Q: The target is a DUF3006 family protein from Halocatena.

Target sequence: MTEYRVSFDAIEDEVAKLILYKDGEFQEHLRYRIEELPDGAERNHLGGDFRPEFDDEGTITALHYDEELSERKREEAKEGVKRFKEKLEDS

Starting minibinder: QVDFDTAEGRERVVKILRALAKKKEGNPTIFSLLTDLANLVASIEGPEFAGDLQELYDELMRKVAAN

The two are predicted to dock like this:
């Protein structure tokens, strides 16, 4: 079964920059004006992850915020940063 | 100039780190650090850790310059 994930990577000049992944692999950069974000996504979700909903033409119609995935990925990043810092200090 | 706030910037940094690691294959410690940082940066999404990544990058580059 194909799995899609969208990450909210940045906001520049009121344009939200998102990234679509398919089965863990980069697929596409997505750009929306903040006021035109798909249903379910907001400015305060910056840095978070979503499960996208598509119409029949493959257009994203909604972004369902995944709080558990977002927190898990955030904790993984935090631990990775910590481990690398320790390695660098010991070298 | 490196930019950890955007996906494009992080992707560019990963390429820089991996290219430098290839040049430093003769120094196992430096090679390992460059490879590990590249993998860490590639795994991180969003801008939350940009400051931490910048500090780690700067410190590693100083160590690379010293060797």
């Amino acid at each position: 079964m194909t799995e899609y994930r969208v990450s909210f990577d940045a906001i520049e000049d009121e344009v939200a920059k998102l990234i679509l992944y398919k089965d863990g692999e980069f697929q596409e950069h997505l750009r929306y004006r903040i006021e035109e974000l798909p249903d379910g996504a907001e400015r305060n979700h910056l840095g978070g992850d979503f499960r996208p909903e598509f119409d029949d033409e493959g257009t994203i119609t909604a972004l369902h915020y995944d709080e558990e995935l977002s927190e898990r990925k955030r904790e993984e990043a935090k631990e990775g940063v910590k481990r690398f810092k320790e390695k660098l200090e010991d070298s | 100039q490196v930019d950890f706030d955007t996906a494009e910037g992080r992707e560019r940094v990963v390429k820089i780190l991996r290219a430098l690691a290839k040049k430093k294959e003769g120094n196992p410690t430096i090679f390992s650090l460059l490879t590990d940082l590249a993998n860490l940066v590639a795994s991180i999404e969003g801008p939350e850790f940009a400051g931490d990544l910048q500090e780690l990058y700067d410190e590693l580059m100083r160590k690379v310059a010293a060797n």

A: Every structure and outcome here comes from computational prediction of the binding interface, and none is measured.

Q: What happens in the first step, when binder Ile44 is swapped to Pro?

A: The result is a far poorer predicted binder. Ile44 sits in a loop and rests against Ala77 on the target's helix. Proline instead meets target Tyr21, on a strand, while binder Glu45 moves onto Ala77 and binder Ala7 loses its backbone hydrogen bond to target Asp9. Such scattered changes suggest that proline's rigid ring alters how the whole binder is seated. The starting design remains the template.

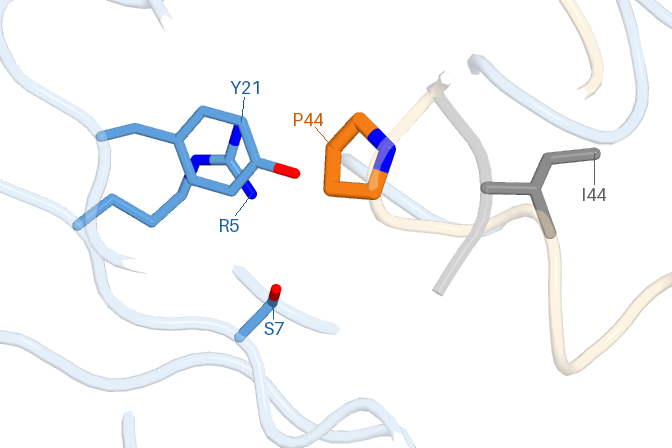
Ile44 to Pro, with the old binder laid onto the new pose, the old side chain in gray, the new in orange, and target Arg5, Ser7 and Tyr21 in blue. Only one of the repeated predictions is pictured each time, with dashes for its possible hydrogen bonds; the text goes by what most predictions agree on, which may be fewer bonds.

Q: What about Asp5 to Lys together with Glu8 to Leu?

A: The pair is expected to help, and both swaps enter the template. In the binder's first helix, Glu8 lies close to the like charge of target Asp9, whereas leucine is neutral and leans on target His29. Binder position 5, in the preceding loop, only grazes the target with either side chain. Less negative charge near Asp9 may be the benefit, but neither swap can be credited alone.

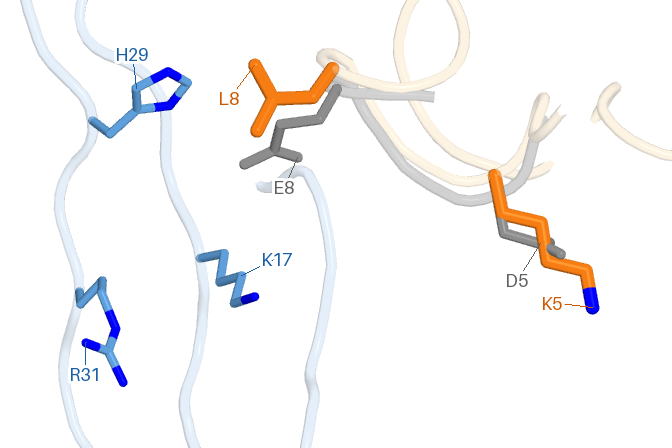
Asp5 to Lys and Glu8 to Leu, with target Lys17, His29 and Arg31.

Q: And Thr6 to Asn, in that same binder loop?

A: This is a better predicted binder, and it becomes the template. Threonine only brushes target Asp9, Ala10 and Glu12, while asparagine hydrogen bonds to Glu12, probably because its amide reaches farther toward the carboxylate. Hydrogen bonds also form from binder Glu45 to target Ser7 and from the backbone of binder Gly46 to target Asp9.

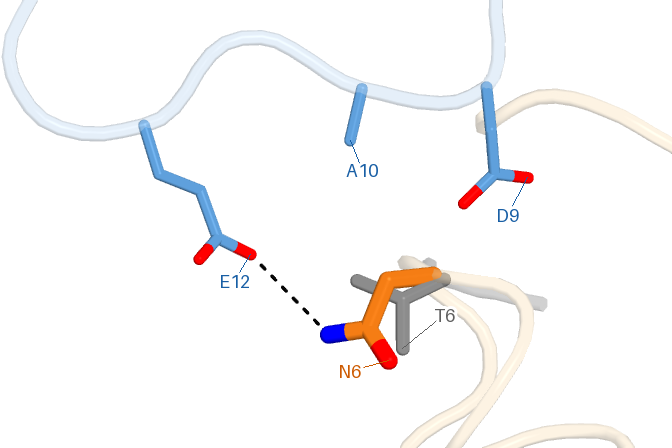
Thr6 to Asn, with target Asp9, Ala10 and Glu12.

Q: How does Leu8 to Glu fare, restoring the original residue?

A: It is expected to help, so the template now carries Lys5, Asn6 and Glu8. By this point the leucine hardly reaches target His29, whereas glutamate forms salt bridges with target Lys17 and Arg31. A residue that starts out beside a like charge now finds opposite charges, perhaps because the altered loop positions it differently. The worth of a side chain can depend on its neighbors.

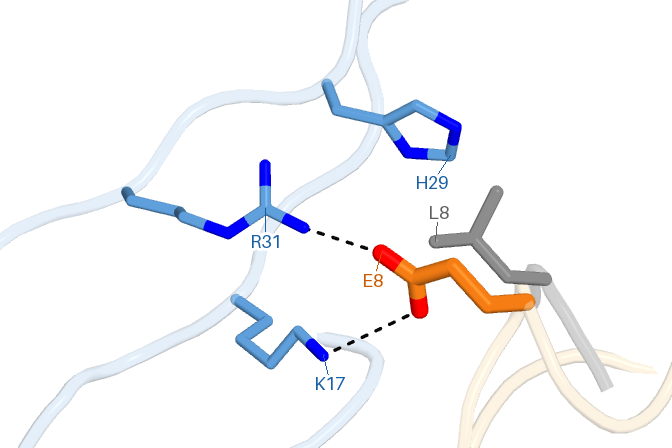
Leu8 to Glu, with target Lys17, His29 and Arg31.

Q: What does Glu8 to Gly do?

A: It makes a poorer predicted binder, and Glu8 stays. Glycine has no lasting contact with the target, so the bridges to Lys17 and Arg31 disappear, and binder Glu45 stops nestling against target Ser7 and Tyr21. The missing charge pairing is the likely cause, though glycine may also loosen the helix.

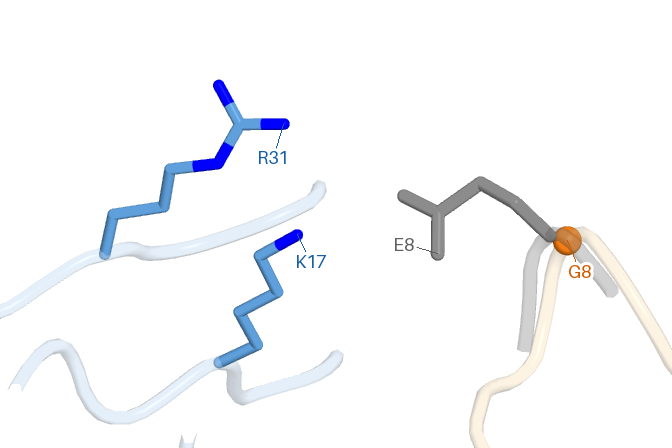
Glu8 to Gly, with target Lys17 and Arg31.

Q: Over in the binder's third helix, what about Lys63 to Asn?

A: Predicted binding is about the same, and the template keeps lysine. Lys63 lies against target Leu88 and Ser91 and hydrogen bonds to the Ser91 backbone. The shorter asparagine only skims Leu88, which suggests that these contacts at the end of the target chain contribute little.

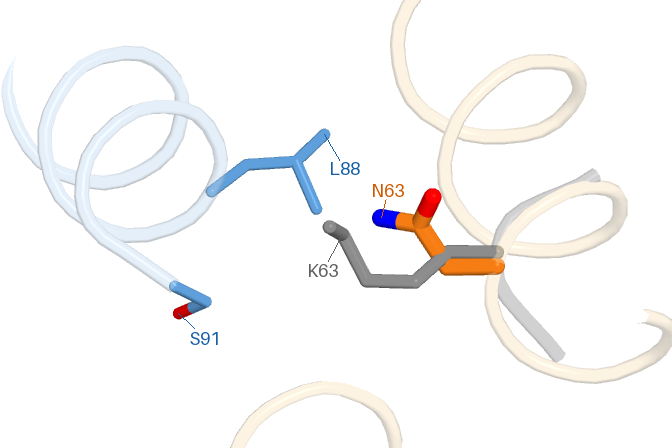
Lys63 to Asn, with target Leu88 and Ser91.

Q: And Leu56 to Met, on the same helix?

A: No real change is predicted, so the swap is not kept. Leucine contacts target Phe84 and Lys85, and flexible methionine adds Val81 and Leu88. Binder Asp52 gains a salt bridge to target Lys85, while binder Phe49 and Lys63 lose their packing against target Arg74 and Ser91, respectively. The gains and losses may cancel.

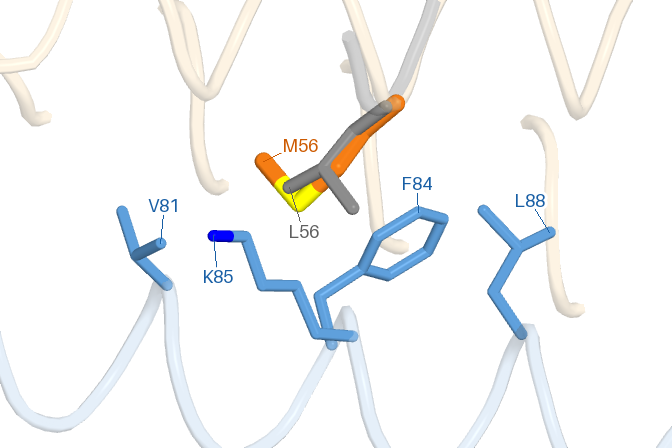
Leu56 to Met, with target Val81, Phe84, Lys85 and Leu88.

Q: The next step pairs Gln1 to Pro with Gln54 to Arg. What follows?

A: The prediction hardly moves, and the template is unchanged. Position 1 is at the binder's tip and position 54 is in its third helix. Neither holds a contact with the target before or after, which probably explains the indifference.

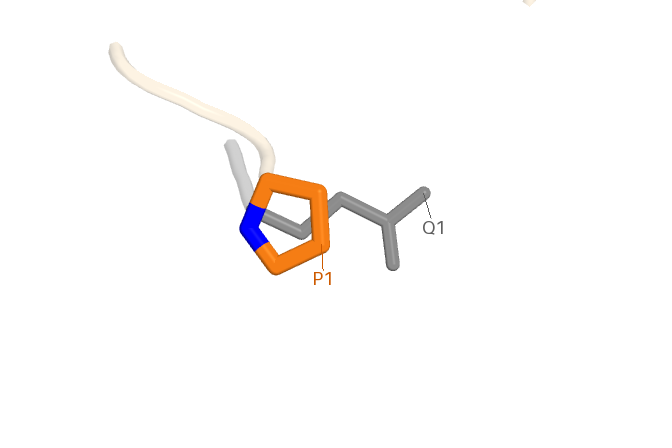
Gln1 to Pro, with no target residue near enough to draw.

Q: What about Glu8 to Trp combined with Leu56 to Ser?

A: Together they are expected to hurt, and neither is carried forward. Tryptophan gives up the salt bridges to target Lys17 and Arg31 and merely grazes Arg31. Serine still meets target Phe84 but leaves Lys85, which pairs with binder Asp52 and Glu55. Packing is also lost between binder Glu45 and target Ser7, and between binder Lys63 and target Ser91. This step alone cannot tell which swap is responsible.

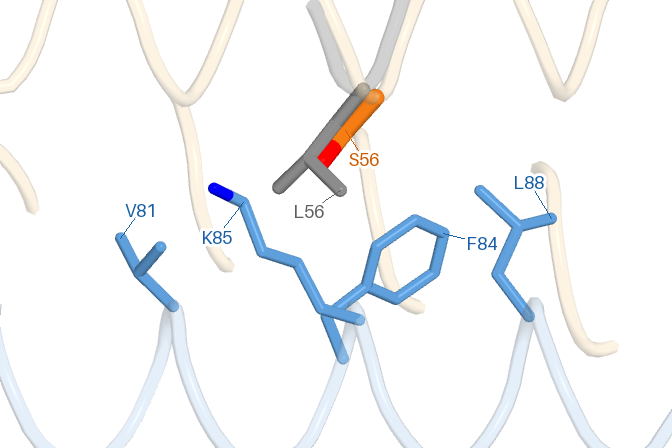
Leu56 to Ser, with target Val81, Phe84, Lys85 and Leu88.

Q: Then what does Leu56 to Ser do by itself?

A: It leaves predicted binding about level, and the template stays. Serine again keeps target Phe84, and binder Asp52 and Glu55 again bridge to target Lys85, possibly making up for the smaller hydrophobic surface. That points to Glu8 to Trp as the likely source of harm in the previous step.

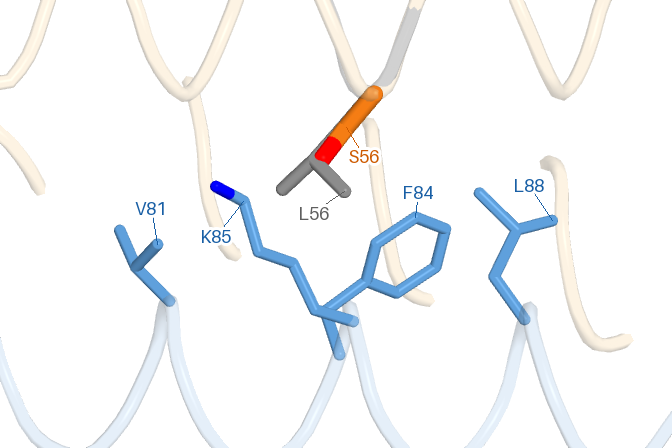
Leu56 to Ser alone, with target Val81, Phe84, Lys85 and Leu88.

Q: How about Asn6 to Tyr?

A: That is a far poorer predicted binder, so Asn6 stays. The ring lies against target Ala10 and Glu12, but the hydrogen bond to Glu12 is gone. Binder Glu8 also loses its bridge to target Lys17, and binder Glu45 loses its contact with target Ser7 and its hydrogen bond to Tyr21. A bulky ring here seems to disturb polar contacts well beyond its own position.

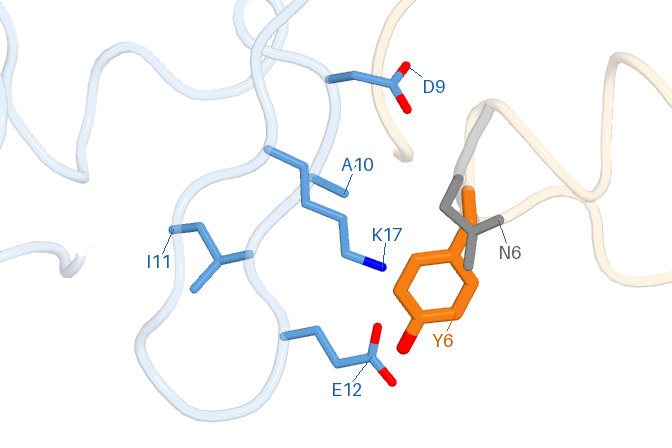
Asn6 to Tyr, with target Asp9, Ala10, Ile11, Glu12 and Lys17.

Q: What comes of Glu59 to Ala?

A: It is expected neither to help nor to hurt, and is not adopted. Glu59, in the binder's third helix, rests on target Leu88, which alanine scarcely reaches. That contact appears dispensable.

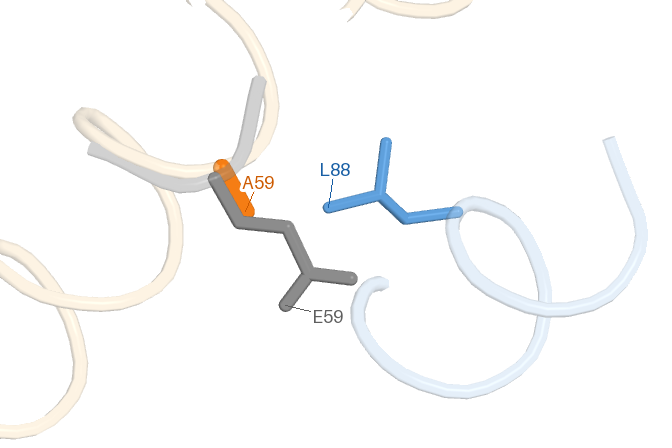
Glu59 to Ala, with target Leu88.

Q: And Phe49 to Pro?

A: This swap is expected to hurt, and the template keeps phenylalanine. From the loop before the binder's third helix, Phe49 spreads across target Arg74, Ala77, Lys78 and Val81. Proline makes only a glancing contact with Ala77, and binder Glu45 comes away from target Ser7. The aromatic ring probably suits this patch because the long stems of arginine and lysine extend its nonpolar surface. Proline covers little of it and may also reshape the loop.

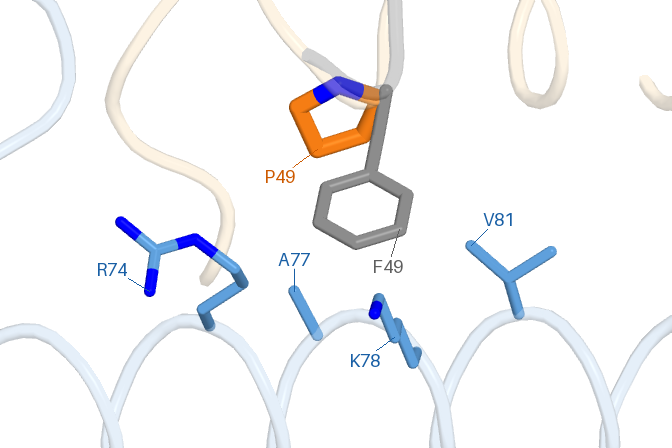
Phe49 to Pro, with target Arg74, Ala77, Lys78 and Val81.

Q: What about reversing a charge, with Glu59 to Lys?

A: Predicted binding is much as before, so Glu59 remains. Lysine lies against target Leu88 just as glutamate does. Both can offer a hydrocarbon stem to leucine, and the charge at the tip seems unimportant.

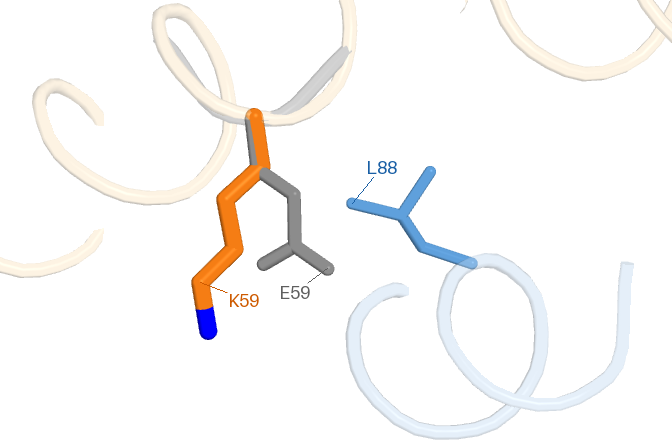
Glu59 to Lys, with target Leu88.

Q: How does Leu56 to Ile compare with the template?

A: The two are about equal as predicted binders, and leucine stays. Isoleucine touches the same target residues, Phe84 and Lys85. Binder Asp52 picks up a salt bridge to target Lys85, while binder Lys63 no longer rests on target Ser91. The position appears to accept either branching pattern.

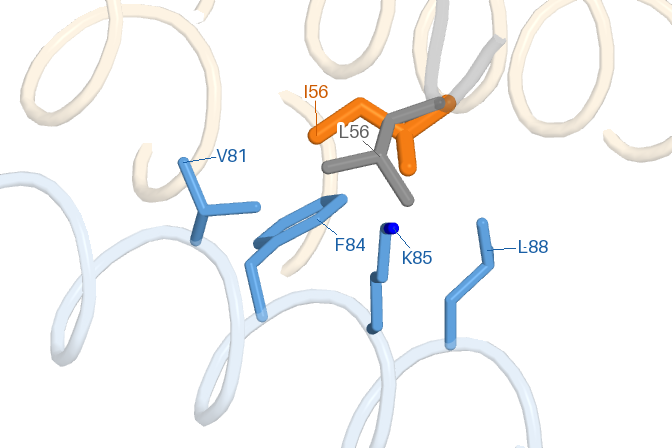
Leu56 to Ile, with target Val81, Phe84, Lys85 and Leu88.

Q: In the binder's second helix, what does Leu37 to Trp do?

A: It gives a poorer predicted binder and is dropped. Both side chains sit against target Phe84 and no other contact changes, so the contacts do not explain the result. One possibility is that the large indole fits awkwardly in the space leucine fills.

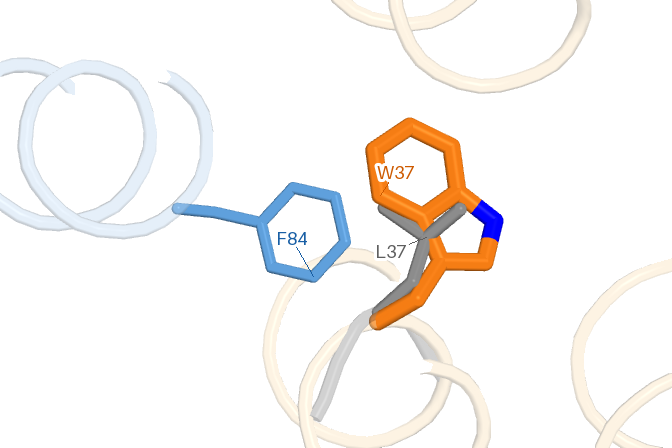
Leu37 to Trp, with target Phe84.

Q: And Glu25 to Arg?

A: The expected effect is neutral, leaving the template as it is. This binder loop position has no persistent target contact with either residue, so the reversed charge presumably has no partner there to attract or repel.

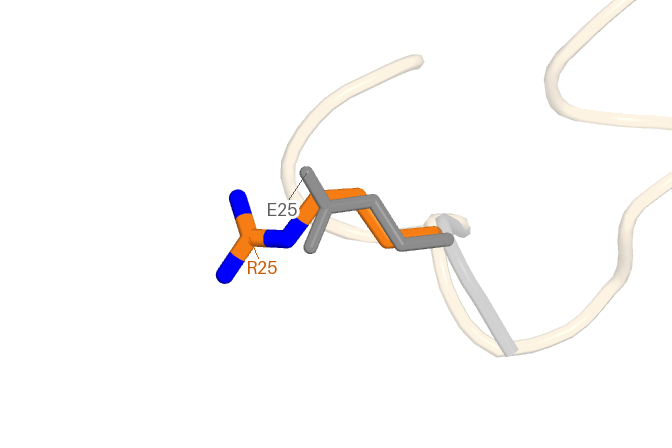
Glu25 to Arg, with no target residue near enough to draw.

Q: What happens with Lys63 to Leu?

A: Little changes in predicted binding, and lysine is retained. Leucine cannot make the side-chain hydrogen bond to the backbone of target Ser91, and only brushes that residue and Leu88. As with asparagine, the binder seems able to spare these contacts.

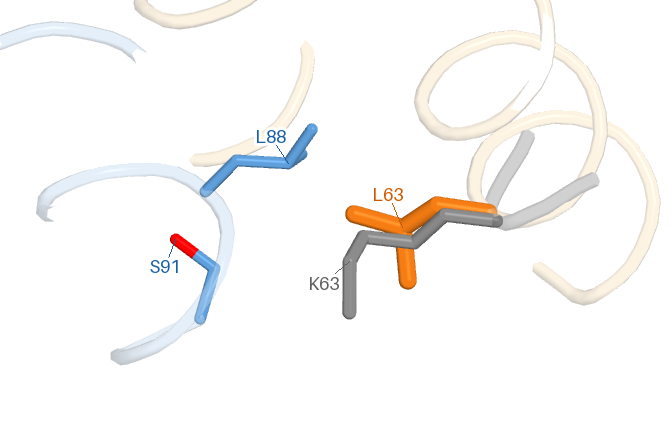
Lys63 to Leu, with target Leu88 and Ser91.

Q: What about Leu56 to Ala along with Glu59 to Gln?

A: The pair is predicted to bind about as well as the template, and neither swap is taken up. Alanine keeps target Phe84 but loses Lys85, which bridges to binder Asp52 and Glu55, as it does with serine. Glutamine maintains the contact with target Leu88. This fits the tolerance each position shows separately.

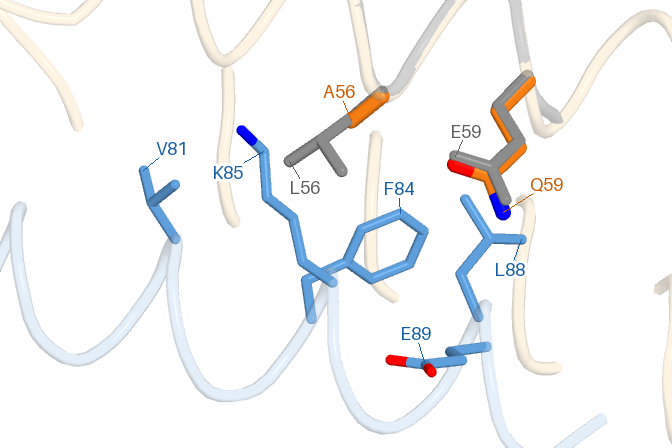
Leu56 to Ala and Glu59 to Gln, with target Val81, Phe84, Lys85, Leu88 and Glu89.

Q: Which design comes out best overall?

A: The template from the fourth step, a far better predicted binder than the start, with a confidently modelled interface. It differs from the start only by Asp5 to Lys and Thr6 to Asn, since position 8 returns to glutamate. Asn6 is supported by a step of its own, while the separate contribution of Lys5 is unknown.

Final sequence: QVDFKNAEGRERVVKILRALAKKKEGNPTIFSLLTDLANLVASIEGPEFAGDLQELYDELMRKVAAN

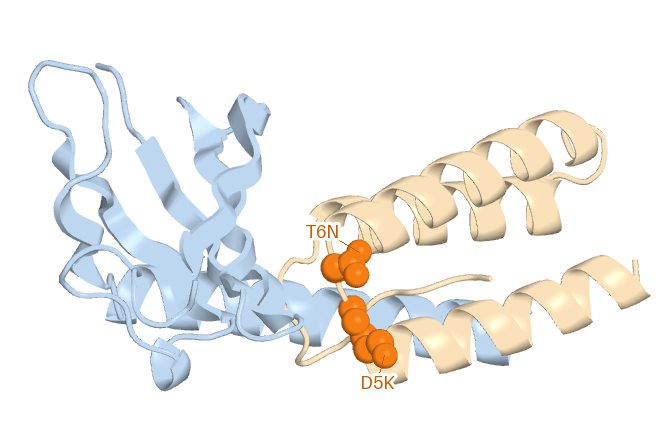
The whole final complex, with the target in pale blue, the binder in pale orange, and the changed side chains, Lys5 and Asn6, as orange spheres.

Q: So what does this target want from a binder?

A: Along the target's strands, the predictions favor well-matched polar side chains: asparagine at binder position 6 to hydrogen bond with target Glu12 and, with that in place, glutamate at position 8 to pair with target Lys17 and Arg31. The modelled interface also holds target Asp9 through binder Arg10 and the backbones of Ala7 and Gly46, and pairs binder Glu45 and Glu48 with target Arg5 and Arg74, respectively, though no swap tests those binder positions.

Along the target's helix, they favor hydrophobic side chains of fitting size: binder Ile44 on target Ala77, the ring of binder Phe49 across the patch from target Arg74 to Val81, and binder Leu37 on target Phe84, alongside the binder's untested Leu33 and Leu40. Binder positions 56, 59 and 63 touch the target too, but accept varied side chains without a predicted gain.

The predictions argue against proline at binder positions 44 and 49, tyrosine at 6, tryptophan at 37, and glycine or, probably, tryptophan at 8.